# Side-chain choices in a minibinder for beta-hydroxyacyl-ACP dehydratase

The target is beta-hydroxyacyl-ACP dehydratase from Planctomycetota.

Target sequence: MYFRLVDRFLELSDTQAVGIKNVTAAEEYLQDHFPGFPVLPGVFMVEALTQAARAVLEKRGHRRMVLGEVKALRYGSFVRPGETLRVEVSLDKAREDGTFVFKAQGTVVRGVGLAQAESPAETAVSGRLILRPLRA

Starting minibinder sequence: SLREKYFNIYNITMERANVIVSSFGYKPFENKHFLKALEEAMKAFQEAVKKKLTLEETEEEMEKIVKKFEKDLDEHERSN

Co-folded model of the target and the binder:
């Protein structure tokens, strides 16, 4: 068993990943988080983005990559049960020291599959993630 | 709103913890020290909302949680 926060990839290449996470009230981490304020914590959004970035690097033949640094990360709109977090990561830079810089964005999509959501997608999180090889 | 500001402090706190635990080679949600810190930060957020603590008080409580987490993680690594 493993902890997966990207339910489905819509795009996955050696430079970019686009994925979705359908947020449900049944999720164990949400059952204990914040009675009266059921929102997806930012730590889960960062992990979803990291898993997406790791998937890109696996396509490039790099295994055992971990989150080494977060830069200019901003949190925006909340993601609630019944909503979808759309994650997108794009490889910006491959450095000579073996680290990789990703532009990362998570957006919340509301009203999916119902009376046609009229709200534009809103940014839930954005910034840069730096992934590095796991050291022995 | 004030609740949103407390939530932002919580998010930044756990972002720091994520980078720390990852630097030791662990996946955050598979590490018992990280999960304990997450639970403590969740409770600190709830208490800040309930008691309407100042943002400074909330940041101080969250800082204590990160420091304890980092110390526990570092001590565990030295023991192994």

All structures and binding outcomes here are computed predictions, and none has been measured in an experiment.

## 1. p.Met42Ser

Q: Is the predicted effect of p.Met42Ser on affinity enhancing, neutral or detrimental?

A: Detrimental, so the starting design remains the incumbent, the best design so far and the basis of the next mutant. Met42, in the binder's second helix, lies against the target's Asp32, His33 and Phe34. Serine is short and polar and probably cannot cover those rings as methionine does. The mutant cannot be placed reliably on the target, so its contacts are unknown.

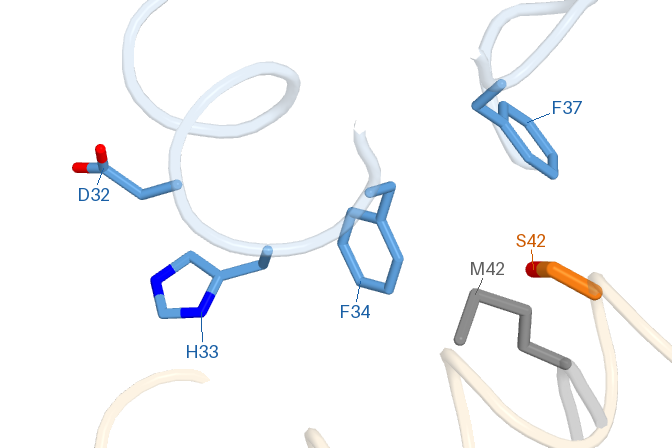
Close-up of p.Met42Ser, with the old side chain gray, the new one orange and the target's Asp32, His33, Phe34 and Phe37 blue. Throughout, dashed lines are the polar contacts of just the one model drawn; a bond that most other predictions lack is treated as absent in the text.

## 2. p.Tyr6Leu

Q: I would appreciate your view: does p.Tyr6Leu make the binder stick better to the target?

A: No, predicted binding stays roughly where it was, and the incumbent keeps Tyr6. Neither tyrosine nor leucine holds a lasting contact with the target from this position in the first helix. Binder Glu15 picks up a contact with target Val46, to no evident benefit.

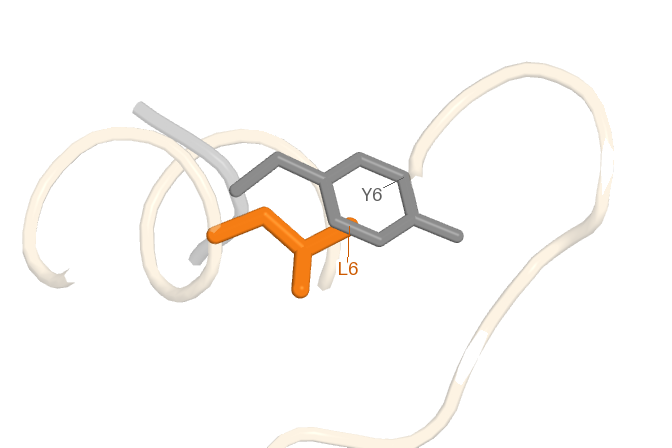
Close-up of p.Tyr6Leu, with no target residue near enough to be drawn.

## 3. p.Glu4His

Q: Relative to the incumbent, is the p.Glu4His mutant a tighter or a looser binder?

A: Tighter, by prediction, and it becomes the incumbent. Both residues meet the target's loop residue Phe78 from the start of the first helix, but histidine's ring may suit that aromatic neighbour better than a charged carboxylate does. Nearby, binder Phe7 trades target Phe37 and Pro41 for His33.

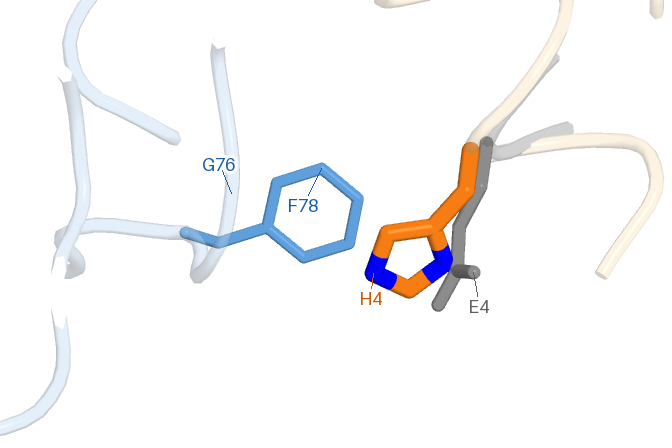
The p.Glu4His substitution beside target Gly76 and Phe78.

## 4. p.Ser22Thr

Q: How would you classify p.Ser22Thr: enhancing, neutral or detrimental?

A: Detrimental to modelled affinity, so Ser22 stays. This serine, late in the first helix, rests against Leu67 on a target strand. Threonine instead hydrogen-bonds to the Leu67 backbone, while its own backbone bonds to target Arg132. In exchange, binder Ser23 loses its bond to Arg132, binder Phe34 leaves target Val43, and binder Glu15 changes partners. The branched side chain may be nudging the helix out of place.

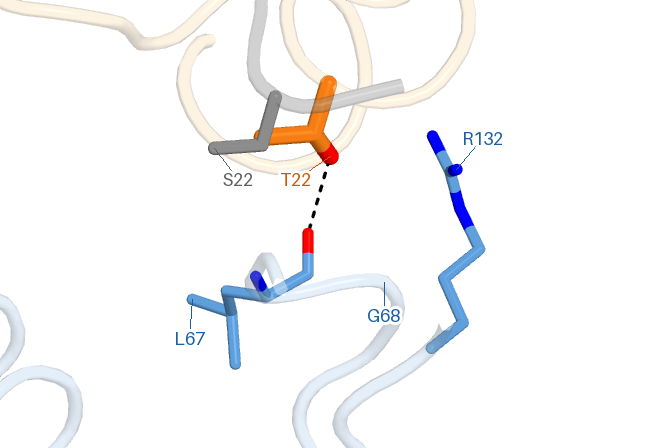
The p.Ser22Thr substitution with target Leu67, Gly68 and Arg132.

## 5. p.His4Met

Q: In your view, does p.His4Met help the binder hold the target?

A: No, it makes predicted binding worse, and His4 is retained. Methionine still touches target Phe78, but binder Glu15 loses its hydrogen bond to target Tyr75. Hydrophobic character alone seems insufficient at position 4, where a flat ring may fit better than a flexible chain.

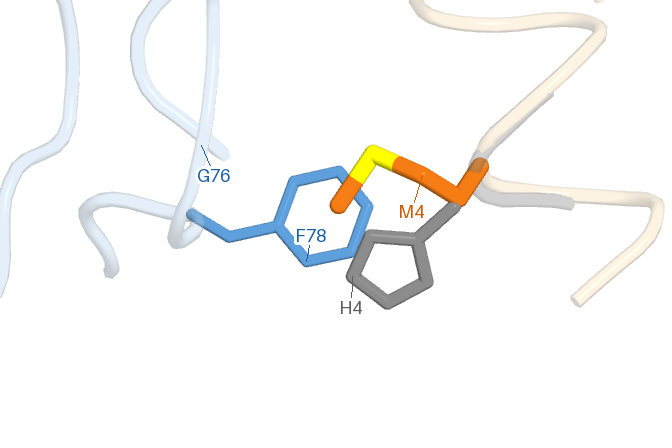
The p.His4Met substitution beside target Gly76 and Phe78.

## 6. p.Met14Phe

Q: Does the p.Met14Phe mutant bind more tightly or more loosely than the incumbent?

A: Far more loosely, according to the prediction, so Met14 stays. Both side chains reach from the first helix to Val43 on a target helix, and the contacts do not explain the drop. Possibly a rigid ring fits poorly in a space to which methionine can adapt.

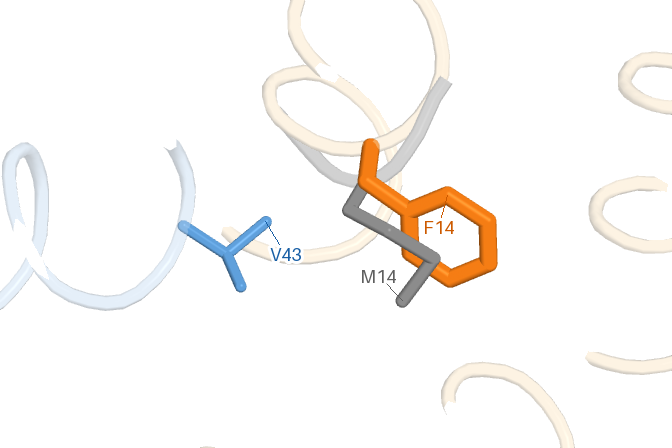
The p.Met14Phe substitution next to target Val43.

## 7. p.Arg3Ala

Q: Is p.Arg3Ala enhancing, neutral or detrimental for the interface?

A: Detrimental to computed affinity, and the incumbent keeps Arg3. From the start of the first helix, arginine reaches the target's loop residue Phe37, and its long side chain is well suited to lying along a ring. Alanine makes no stable contact. A new hydrogen bond from binder Gln46 to the backbone of target Asp32 apparently fails to compensate.

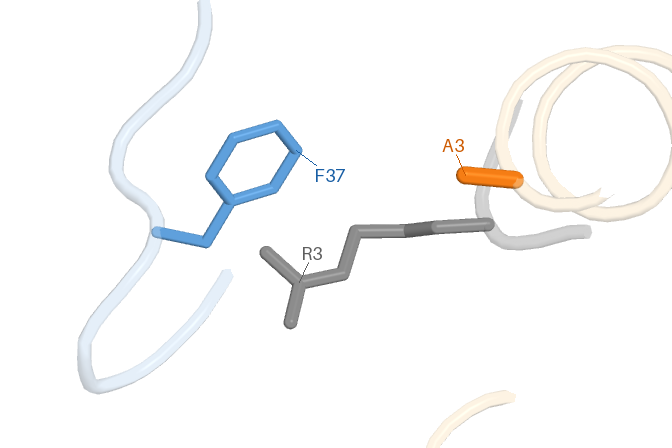
The p.Arg3Ala substitution next to target Phe37.

## 8. p.Ile12Ala

Q: I would welcome your opinion on p.Ile12Ala: does the binder stick better?

A: No, binding is predicted to worsen, so Ile12 stays. This first-helix isoleucine only grazes target Tyr75, and alanine has no lasting contact. Elsewhere, binder Phe7 and Tyr10 stop nestling against target His33 and binder Met42 leaves target Asp32, although Phe7 regains target Pro41. Isoleucine's bulk may help position the residues that form the interface.

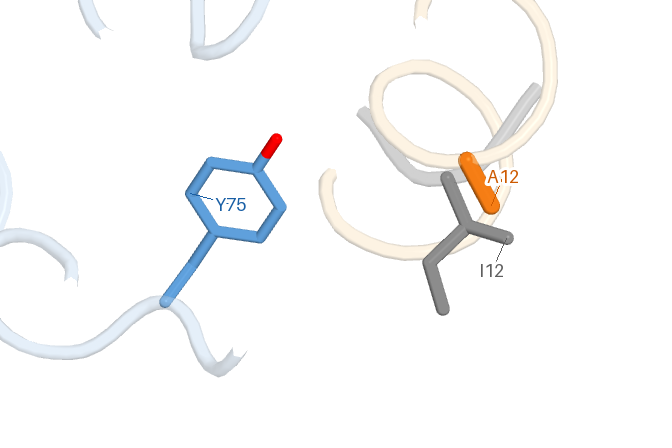
The p.Ile12Ala substitution near target Tyr75.

## 9. p.Tyr10Met

Q: Compared with the incumbent, is p.Tyr10Met tighter or looser?

A: Tighter in the model, and this mutant takes over, carrying His4 and Met10. Tyrosine, in the first helix, hydrogen-bonds to target His33 and touches both it and target Phe34. Methionine exchanges these for target Pro41.

Binder Phe7 follows, moving from target His33 and Phe34 to Leu40 and Pro41. Binder Glu15 settles against target Tyr75, while binder Asn11 eases off target Gly42. A flexible nonpolar side chain may allow a closer fit to the target's loop that outweighs the lost hydrogen bond.

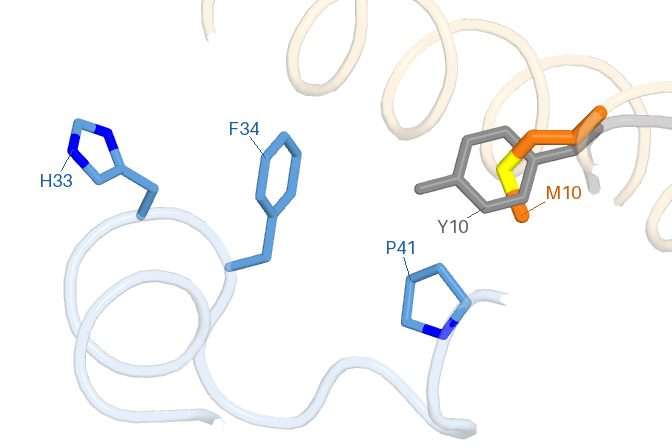
The p.Tyr10Met substitution with target His33, Phe34 and Pro41.

## 10. p.His4Glu

Q: Which describes the effect of p.His4Glu: enhancing, neutral or detrimental?

A: Detrimental to predicted affinity, so His4 stays. Glutamate still meets target Phe78, but binder Phe7 loses target Leu40, binder Met10 loses target Pro41, and binder Glu39 loses its hydrogen bond to target Tyr29. The preference for histidine thus holds with either tyrosine or methionine at position 10.

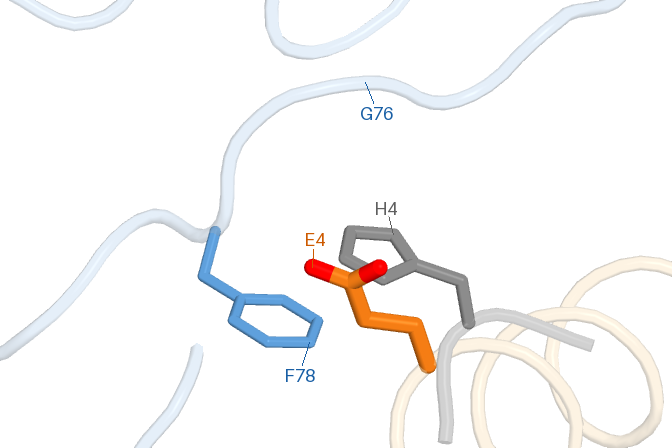
The p.His4Glu substitution beside target Gly76 and Phe78.

## 11. p.Phe34Val

Q: Would you say that p.Phe34Val makes the binder stick better?

A: No, it makes modelled binding much worse, and the incumbent stands. The binder's own Phe34, in its second helix, leans on target Val43, whereas valine has no persistent target contact. Binder Phe7 and Met10 also lose target Leu40 and Pro41, respectively. Despite new contacts by binder Asn11 and Glu15, the smaller side chain probably leaves a gap that unsettles the interface.

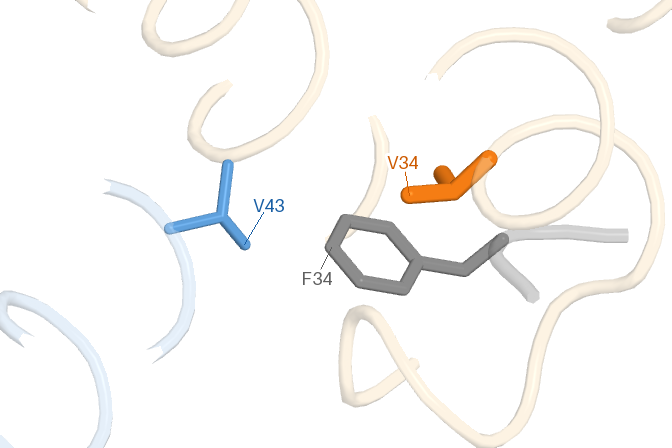
The binder's p.Phe34Val substitution near target Val43.

## 12. p.Phe34Lys

Q: Is the p.Phe34Lys mutant a tighter or a looser binder than the incumbent?

A: Far looser, by prediction, and it is set aside. No dependable bound arrangement emerges, so lysine's contacts cannot be described. It is longer than valine, but its charge is probably costly in the nonpolar spot where phenylalanine meets target Val43.

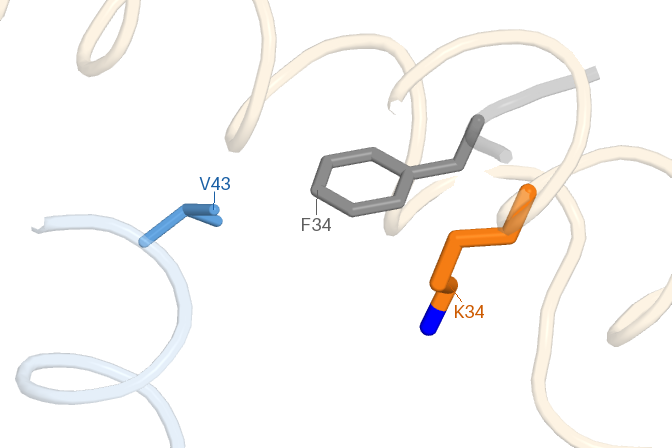
The p.Phe34Lys mutant laid onto the incumbent's pose, near target Val43.

## 13. p.Ser22Leu

Q: Should p.Ser22Leu be classed as enhancing, neutral or detrimental?

A: Strongly detrimental to expected affinity, so Ser22 remains. Leucine still touches target Leu67, and its backbone hydrogen-bonds to target Arg132. However, the binder's loop residues Pro28 and Phe29 lose target Glu47 and Leu5, respectively, and contacts shift along the first helix. Together with the threonine mutant, this suggests that position 22 has little room to spare.

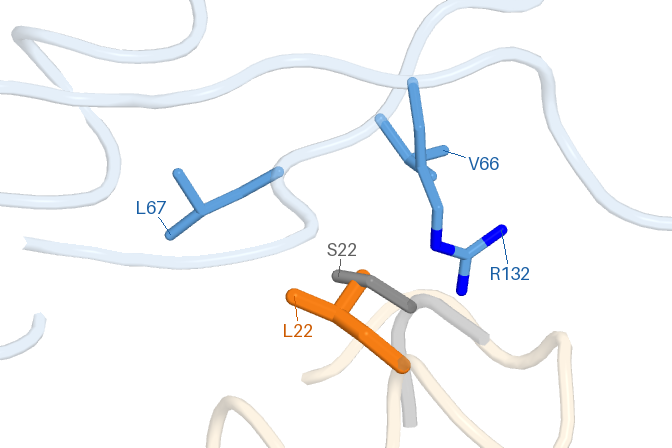
The p.Ser22Leu substitution with target Val66, Leu67 and Arg132.

## 14. p.Glu39Tyr

Q: May I have your view on whether p.Glu39Tyr improves binding?

A: Predicted binding stays about where it was, and the incumbent keeps Glu39. This second-helix glutamate hydrogen-bonds to target Tyr29 and His33 and lies against both, as well as target Phe34. Tyrosine retains only the Phe34 contact, and binder Gln46 loses its own contact with that ring. The hydrogen bonds may bring little net benefit, perhaps because water can satisfy the same groups.

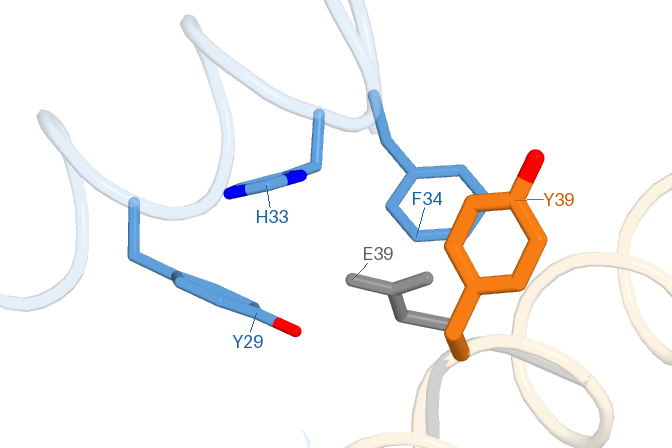
The p.Glu39Tyr substitution with target Tyr29, His33 and Phe34.

## 15. p.Phe34Ile

Q: Set against the incumbent, does p.Phe34Ile give tighter or looser binding?

A: Much looser in the prediction, so the binder keeps Phe34. Isoleucine fails to hold target Val43, and binder Phe7 and Met10 come away from the target's Leu40 and Pro41. Gains at binder Asn11, Ile12 and Ser22 do not rescue the mutant. Since valine, lysine and isoleucine all fare badly, this position probably needs the size and shape of a nonpolar ring.

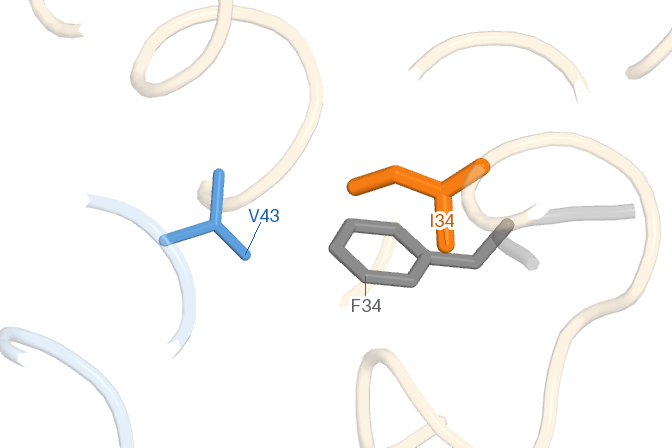
The binder's p.Phe34Ile substitution near target Val43.

## 16. p.Phe29Ile

Q: Is the effect of p.Phe29Ile enhancing, neutral or detrimental?

A: Detrimental to computed affinity, and Phe29 stays. From the loop between the binder's helices, phenylalanine spans target Phe3, Leu5, Val43, Phe44 and Glu47. Isoleucine keeps only Phe3 and Phe44, suggesting that it is too small for this largely hydrophobic patch. Binder Phe7, Met10 and Glu39 lose interactions too.

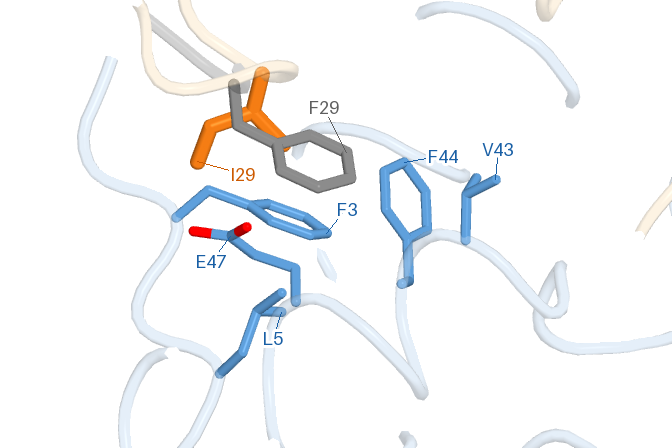
The p.Phe29Ile substitution among target Phe3, Leu5, Val43, Phe44 and Glu47.

## 17. p.Asn18Tyr

Q: What is your view of p.Asn18Tyr: does it make the binder stick better?

A: Yes, it improves predicted binding, and the mutant becomes the incumbent. Asparagine, in the first helix, touches only target Leu67. Tyrosine keeps that contact, extends to Val43, Val46 and Glu47 on the target's helix, and hydrogen-bonds to Glu47. A ring tipped with a hydroxyl plausibly suits this mixture of nonpolar surface and carboxylate.

Binder Ser22 also gains a hydrogen bond to the backbone of target Leu67, and the backbone of binder Ser23 gains one to target Arg132. Some contacts lapse, including that of binder Met14 with target Val43.

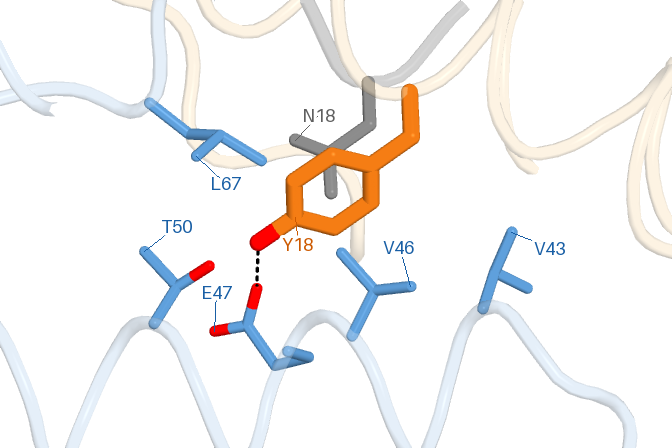
The p.Asn18Tyr substitution with target Val43, Val46, Glu47, Thr50 and Leu67.

## The resulting design

The best design overall carries p.Glu4His, p.Tyr10Met and p.Asn18Tyr. It is predicted to bind far better than the starting design, and its interface is modelled with confidence.

Final sequence: SLRHKYFNIMNITMERAYVIVSSFGYKPFENKHFLKALEEAMKAFQEAVKKKLTLEETEEEMEKIVKKFEKDLDEHERSN

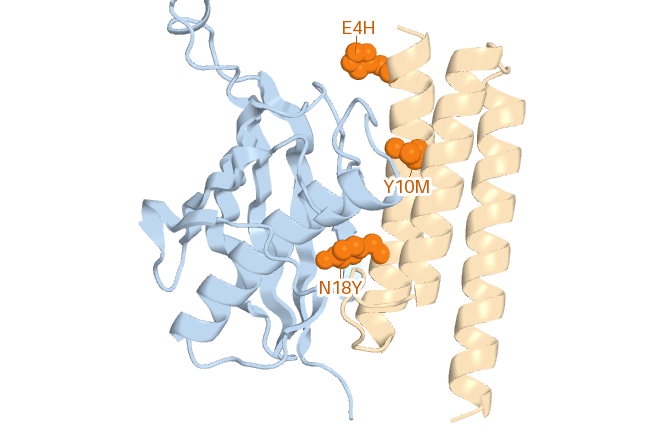
The whole final complex, with the target pale blue, the binder pale orange and the side chains that differ from the start shown as orange spheres.

## What this target wants from a binder

The predictions favor a largely nonpolar, ring-rich surface supported by hydrogen bonds. On the binder's first helix, they favor histidine at position 4 against target Phe78, flexible methionine at 10 against target Pro41, and tyrosine at 18 between target Leu67 and Glu47. Binder Phe7 covers target Val39 to Pro41 and Phe78, while binder Asn11 and Glu15 hydrogen-bond to the target's Gly42 backbone and Tyr75, respectively, though no mutant tests these three positions.

In the binder's loop and second helix, the predictions favor phenylalanines at 29 and 34 around target Val43, and methionine over serine at 42, beside the target's Phe34 and Phe37. Binder Arg3 and Ile12 both fare better than alanine, whereas positions 6 and 39 tolerate the one substitution tried at each.

The costliest predicted changes, and so the first to avoid, are replacing binder Phe34 with an aliphatic or charged residue, putting phenylalanine in place of Met14, and enlarging Ser22 to leucine, at a position where even threonine is unfavorable.